# Reading a minibinder interface on V-type ATP synthase subunit F

The surface covered by this binder spans a helix near the target's N-terminus, several largely hydrophobic strands, an arginine-containing loop and a helix near the C-terminus. The target is V-type ATP synthase subunit F from a Candidatus Bathyarchaeota archaeon, and the binder has 75 residues, with five strands and a helix.

Target sequence: MPGRIVVIADEETCTLFRLAGIGETYSVADPGEARRIVEQLEKGEDYILALVSERIASSMEGFEDLAVNLKMVTLIAFPDRRGAPTKATDTLREIVKRAIGFEVAV

Starting binder: SKFKLKVKKEFEFEIKDINIAIYQVEDGVIILFKLKDKERVDKVKAEAENKFDADVYDFKEGDSYYLEIQFYRDN

The two are predicted to dock like this:
């Protein structure tokens, strides 16, 4: 079965992902609408990785139970809001570079 | 030591001419796009920097262009 990736977030975030090459986006503000979209995607024949904004996912009643019980859809919540400044920004970049084996300009 | 890197490559997808890798870390999620089109990388970076507050970085490795979007959790 072909795999698909979709984004369920606010319009601004969905626009960024569309520009980055993910064309299937669902711009929602209502966690009930987000749940209905996930349930509809689950009924399809494709395996789907769904990136759901954490703001929406945290408002969705039973998100963890839903995520565990889905067969076709894999839910990954991502924080779509920039947090307070952290020391982790430089550390995270180093971690990603090591994990993917890139050479760094020295 | 008790301090260990907690980077996991959760998913890797190839959709059309892109690769997507998603990394869960302690403070957030990092999404890495491997793109063949520098123009697209430049557009996404400009959009992110101009329209909303996102950590977006780009770099080149070999003939491939990479776009990294970092999402951090609030406290």
């Amino acid at each position: 079965m072909p795999g698909r990736i979709v984004v369920i977030a606010d319009e601004e975030t969905c626009t960024l992902f569309r520009l980055a090459g993910i064309g299937e986006t669902y711009s929602v503000a209502d966690p009930g609408e987000a749940r209905r979209i996930v349930e509809q995607l689950e009924k399809g024949e494709d395996y789907i990785l769904a990136l759901v904004s954490e703001r929406i996912a945290s408002s969705m009643e039973g998100f963890e139970d839903l995520a565990v019980n889905l067969k076709m859809v894999t839910l990954i919540a991502f924080p779509d809001r920039r947090g307070a400044p952290t020391k982790a920004t430089d550390t995270l970049r180093e971690i990603v570079k090591r994990a993917i084996g890139f050479e760094v300009a020295v | 030591s008790k301090f260990k890197l907690k980077v996991k490559k959760e998913f890797e997808f190839e959709i059309k001419d892109i690769n997507i890798a998603i990394y869960q870390v302690e403070d957030g999620v990092i999404i890495l796009f491997k793109l063949k089109d520098k123009e697209r990388v430049d557009k996404v970076k400009a959009e992110a920097e101009n329209k909303f507050d996102a950590d977006v970085y780009d770099f080149k490795e070999g003939d491939s262009y990479y776009l990294e979007i970092q999402f951090y959790r609030d406290n």

All structures and binding changes here come from a computational model, and none is measured. Mutations always belong to the binder. Each candidate is built from, and compared with, the best design so far, which we call the reference.

## 1. F71V and R73Y

Under F71V and R73Y, predicted affinity falls sharply. In the reference, binder F71 on strand 5 lies against target F17, F78 and P79, while binder R73 touches target P79 and forms a salt bridge with target E54. The candidate cannot be placed reliably on the target. Losing the ring, the charge or both could be responsible.

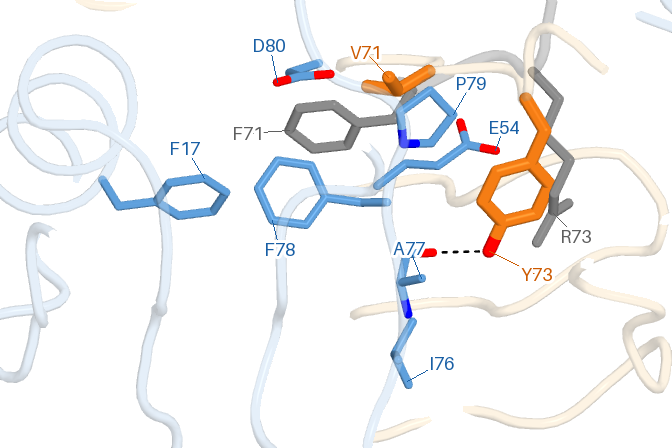
F71V and R73Y near target F17, E54, F78 and P79, with old side chains in gray, new ones in orange and target residues in blue. In every panel, a dashed line is a polar contact in that particular model; the text goes by what most predictions agree on, which may be fewer bonds.

## 2. F52L

We score F52L, and the verdict is a predicted gain. Phenylalanine in this binder loop contacts target E12, T13 and L16; leucine keeps T13 and L16. A smaller hydrophobic side chain may sit comfortably against this helix, but contacts also change elsewhere, so the benefit need not be local. F52L enters the reference.

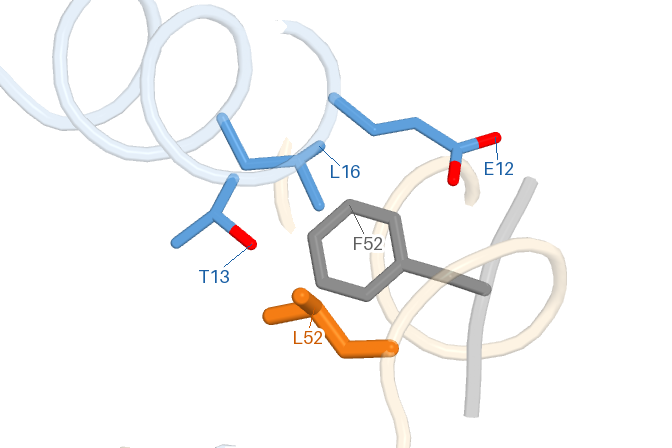
F52L beside target E12, T13 and L16.

## 3. F11W and I22V

The predicted consequence of F11W and I22V is stronger binding. On binder strand 1, tryptophan retains contact with target P2, L49 and I76 but gives up T74. On strand 2, valine keeps target L49 and leaves I5. Both remain hydrophobic, which suits these partners. The binder also shifts on the target, and neither mutation can be credited alone. Both are carried forward.

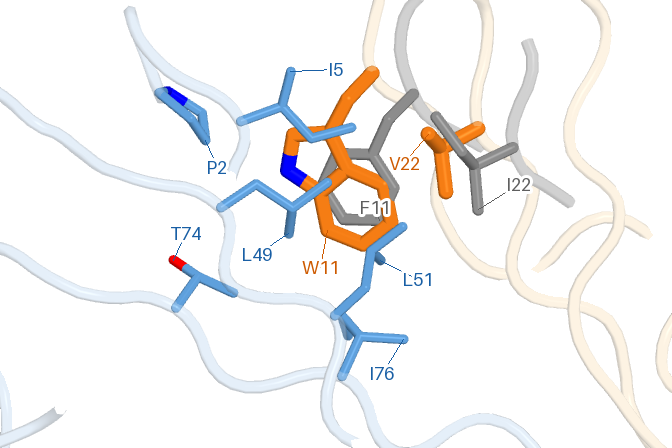
F11W and I22V among target P2, I5, L49, T74 and I76.

## 4. F3L and I30T

F3L with I30T is worth a look, because the pair greatly impairs predicted binding. Binder F3, in the opening loop, rests on target V96, whereas leucine finds no lasting partner. On strand 3, I30 grazes target I100, and threonine instead grazes L92 and V96 as the binder moves. Less hydrophobic surface facing this helix is a plausible cause. The reference stands.

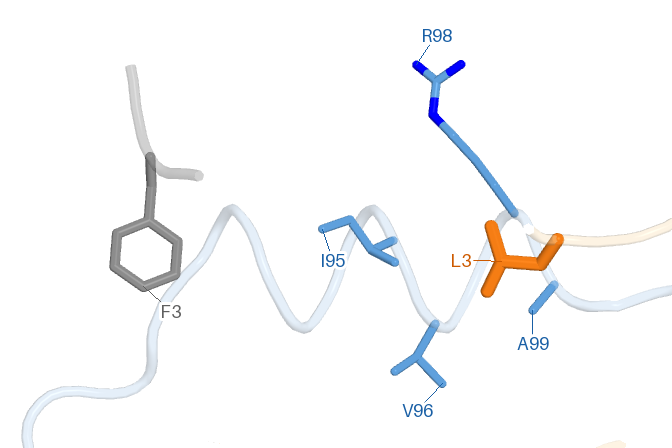
F3L near target I95, V96, R98 and A99, with the old binder overlaid on the new pose.

## 5. I15A and K51E

Versus the reference, the I15A and K51E candidate is predicted to be a much weaker binder. Alanine on strand 1 loses isoleucine's light contact with target I5 and G21. Position 51, on the binder's helix, still meets target E12, but now sets an acid beside an acid. Repulsion or lost packing could explain the result, and the binder also changes position.

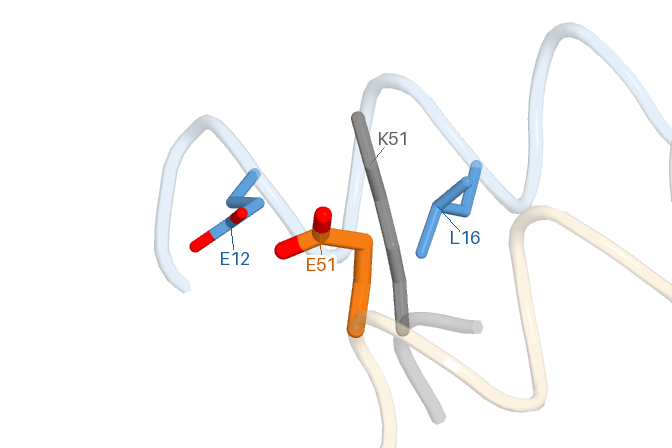
K51E beside target E12 and L16.

## 6. E12Y and V44Y

Under E12Y and V44Y, computed affinity stays about level. Binder E12 on strand 1 has no persistent partner, while tyrosine reaches target F102. On the binder's helix, Y44 covers target L16, L19 and A20, just as valine does. There seems to be room for the rings but little reward, and neither is kept.

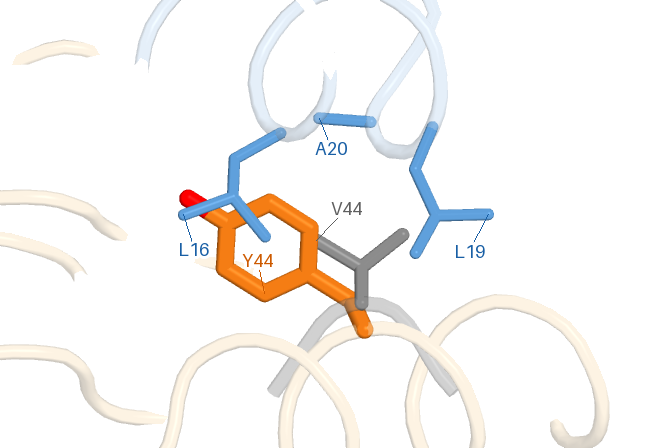
V44Y against target L16, L19 and A20.

## 7. F13E and N75L

Scoring F13E with N75L returns a large predicted loss. Binder F13 on strand 1 nestles against target P2, G3, R4, I5 and L49. Glutamate holds none of these, and the binder shifts. Terminal position 75 makes no stable contact in either form. Replacing a well-packed ring with a charge is the likelier cause, although the pair does not isolate it.

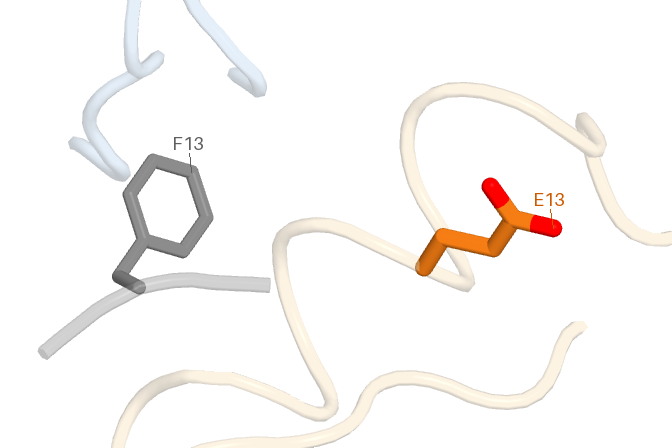
F13E, with the old binder overlaid on the new pose and no target residue near enough to draw.

## 8. V22T and N75D

The expected consequence of V22T and N75D is greatly weakened binding. In the reference, binder V22 contacts target L49 and binder N75 has no regular partner; the candidate has no trustworthy bound arrangement. Threonine resembles valine in shape, but its hydroxyl may be costly to bury against leucine. The new terminal charge may also contribute.

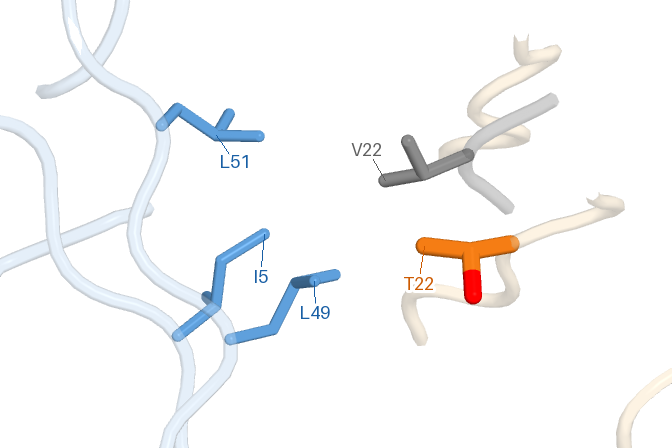
V22T near target I5, L49 and L51.

## 9. E47I and E68W

E47I with E68W deserves a look, because it severely lowers predicted affinity. E47 on the binder's helix lies along target L16 and L19, and binder E68 on strand 5 meets target K97. The model cannot settle on a complex for the candidate. Removing an acid near lysine, or adding awkward bulk, might matter, but the contacts cannot tell us.

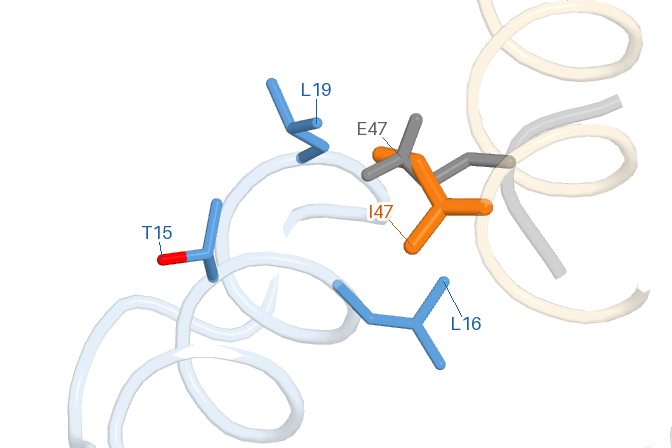
E47I near target T15, L16 and L19.

## 10. L35Y and D74N

Compared with the reference, the L35Y and D74N candidate is predicted to be the stronger binder. Leucine on strand 3 only brushes target A20, whereas tyrosine packs there and hydrogen-bonds to its backbone. In the binder's last loop, aspartate skims target G83 and A84, whereas asparagine hydrogen-bonds to the backbone of target R82. Both new side chains can donate hydrogen bonds, which may explain their joint benefit. Both join the reference.

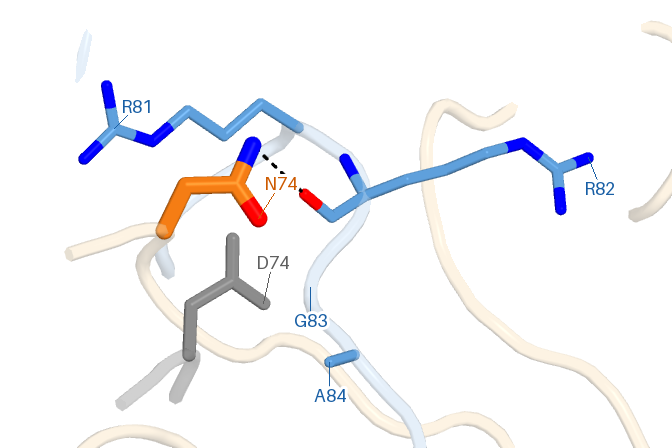
D74N beside target R81, R82, G83 and A84.

## 11. E12N

Under E12N, predicted affinity hardly moves. Binder position 12 trades a faint contact with target M1 for an equally faint one with F102. Together with the earlier tyrosine, this suggests a tolerant position on the edge of the interface. The reference keeps glutamate.

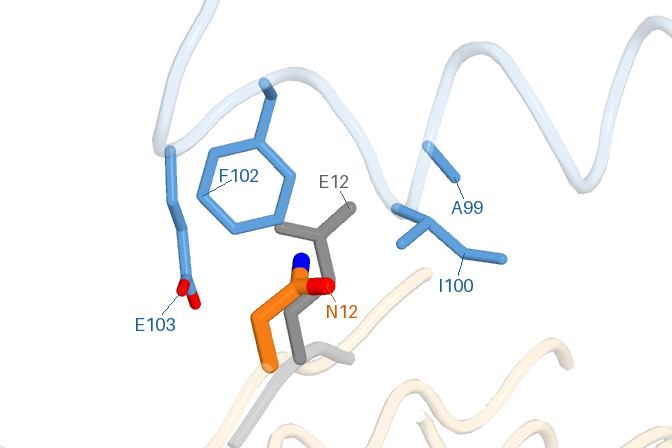
E12N near target A99, I100, F102 and E103.

## 12. V44N and Y57W

For V44N with Y57W, the computed verdict is neutral. Binder position 44 exchanges packing against target L19 and A20 for a hydrogen bond to the L19 backbone. On strand 4, tryptophan leans on target R93 as tyrosine does. The new bond may simply offset the lost packing, and neither mutation is adopted.

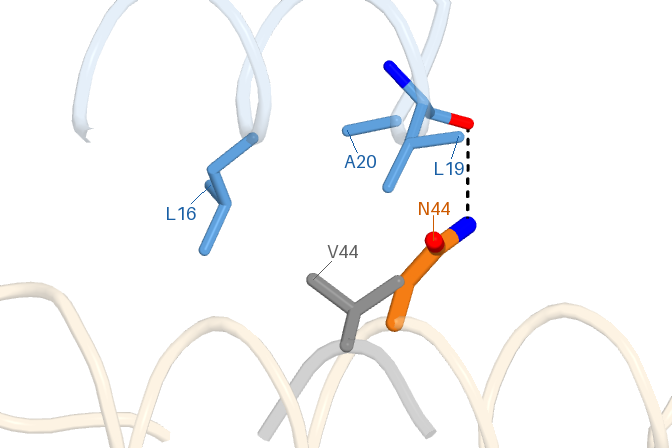
V44N beside target L16, L19 and A20.

## 13. L5K and Q70N

The modelled consequence of L5K and Q70N is preserved binding. Lysine in the binder's opening loop loses leucine's marginal contact with target L92. On strand 5, asparagine just reaches target L92 and R93, where glutamine has no consistent partner. Such light contacts apparently count for little, and the reference is unchanged.

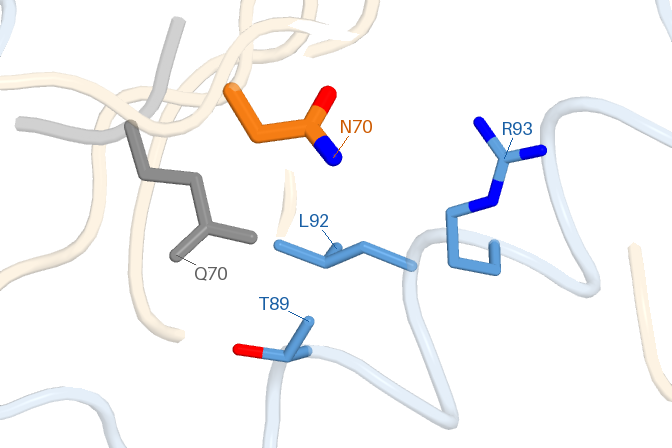
Q70N near target T89, L92 and R93.

## 14. L52F and Y72L

L52F with Y72L is instructive, because it leaves predicted binding about the same. The restored binder F52 contacts target T13 and L16, as leucine does. On strand 5, Y72 skims target P79, R81, R82 and T86, while leucine skims only P79. The earlier advantage of L52 may therefore depend on its surroundings, or be masked here by Y72L. The reference keeps L52 and Y72.

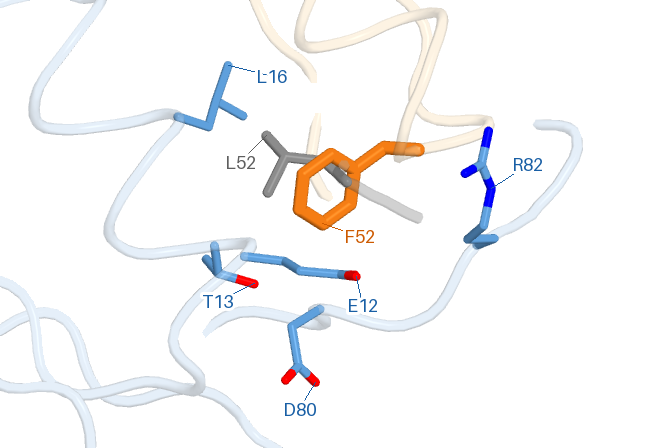
L52F near target E12, T13, L16 and R82.

## 15. F59I

Against the reference, the F59I candidate is expected to bind about equally well. This strand 4 position moves from target K97 to L92. Elsewhere, binder E10 gains a salt bridge with target R98 and binder Y57 leaves target R93. The rearrangement brings no clear benefit, so phenylalanine stays.

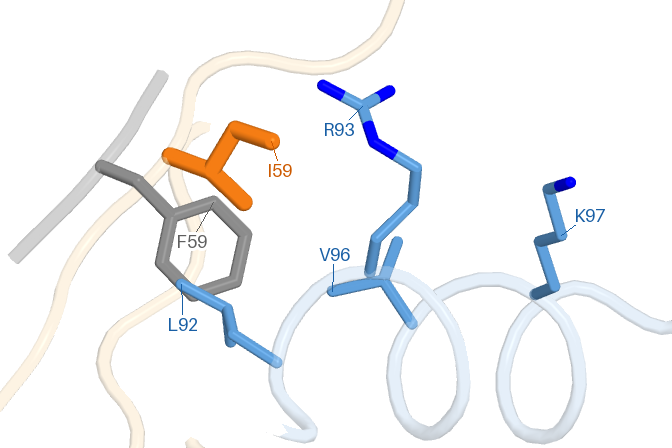
F59I near target L92, R93, V96 and K97.

## 16. A21Y and L32F

Under A21Y and L32F, predicted affinity holds steady. Tyrosine on strand 2 reaches target I100, which alanine does not. On strand 3, leucine covers target V96 and I100, but phenylalanine covers only V96. The same hydrophobic patch is thus shared out differently, which may explain the tie. Neither mutation is kept.

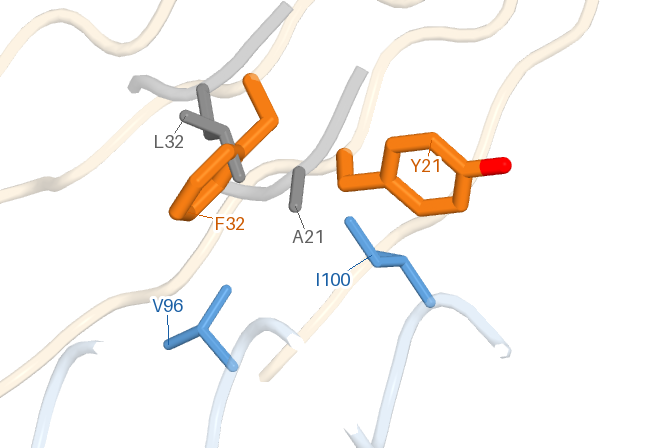
A21Y and L32F beside target V96 and I100.

## 17. K43Q and D53N

Scoring K43Q with D53N gives a neutral prediction. Position 43 on the binder's helix contacts target L19 either way. In the following loop, N53 keeps aspartate's packing against target R81 and R82 and its hydrogen bond to the R82 backbone, but loses the R82 salt bridge. That charge pair appears dispensable here, and the reference stands.

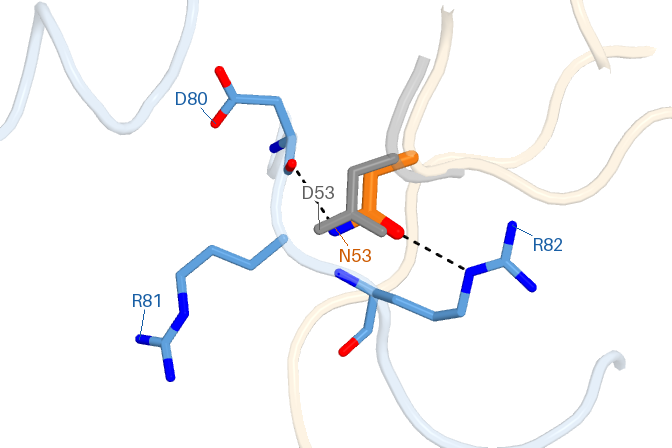
D53N beside target D80, R81 and R82.

## 18. D55L and F59K

The predicted consequence of D55L and F59K is essentially unchanged binding. On binder strand 4, leucine gives up the salt bridge to target R82, and lysine gives up the contact with target K97. Neither finds a stable replacement. These interactions may be too exposed to contribute much. We keep the reference.

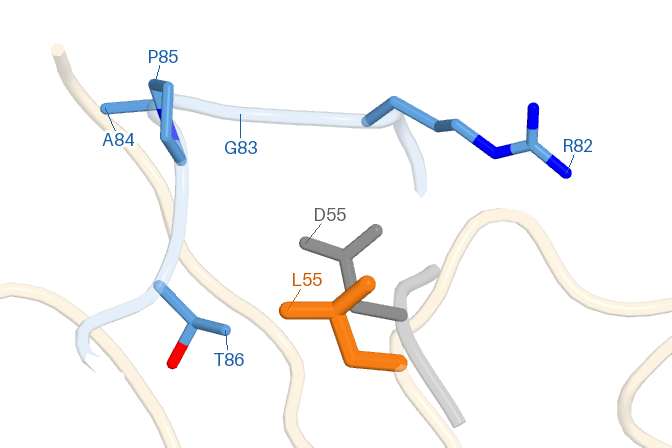
D55L near target R82, G83, A84 and P85.

## 19. E49R and A54Y

E49R with A54Y merits a look, because it barely alters predicted binding. Position 49 on the binder's helix has no sustained target contact in either form. In the loop, binder A54 hydrogen-bonds through its backbone to target R82; tyrosine instead packs against target L16 and D80 and bonds to the D80 backbone. Losses elsewhere, including binder F33 against target F17, may cancel these additions. The pair is not adopted.

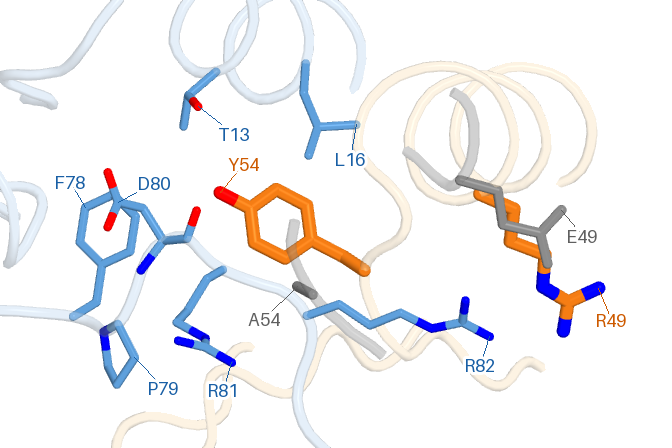
E49R and A54Y, with target L16, D80 and R82 among the residues drawn.

## What this target asks of a binder

The best design is candidate 10, which carries F11W, I22V, L35Y, F52L and D74N. It is predicted to bind far better than the start, with a confidently modelled interface.

Final binder: SKFKLKVKKEWEFEIKDINIAVYQVEDGVIILFKYKDKERVDKVKAEAENKLDADVYDFKEGDSYYLEIQFYRNN

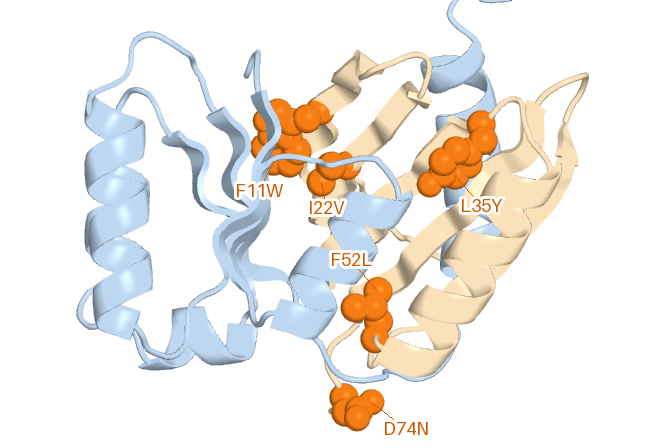
The final complex, with the target in pale blue, the binder in pale orange and side chains that differ from the start as orange spheres.

The predictions favor a hydrophobic center. Binder W11, F13 and V22 gather around target L49, and binder I31, F33 and F71 around target F17. Binder L52 meets target T13 and L16, while binder I30 and L32 face target L92, V96 and I100. Aromatic or aliphatic side chains suit these sites, and larger is not automatically better.

At the edges, the predictions favor hydrogen-bond donors that reach the target backbone: binder Y35 to target A20, and binder N74 to target R82. Binder positions 12, 44 and 59 accept varied side chains, and the salt bridges from binder D53 and D55 each appear expendable.

The predictions argue against polar or charged side chains at binder positions 13, 22 and 30, trimming F3, I15 or F71, and an acid at position 51 facing target E12. They also favor keeping binder E47, E68 and R73, the last paired with target E54. Each of these cautions comes from a double mutant, so the share of any single position remains uncertain.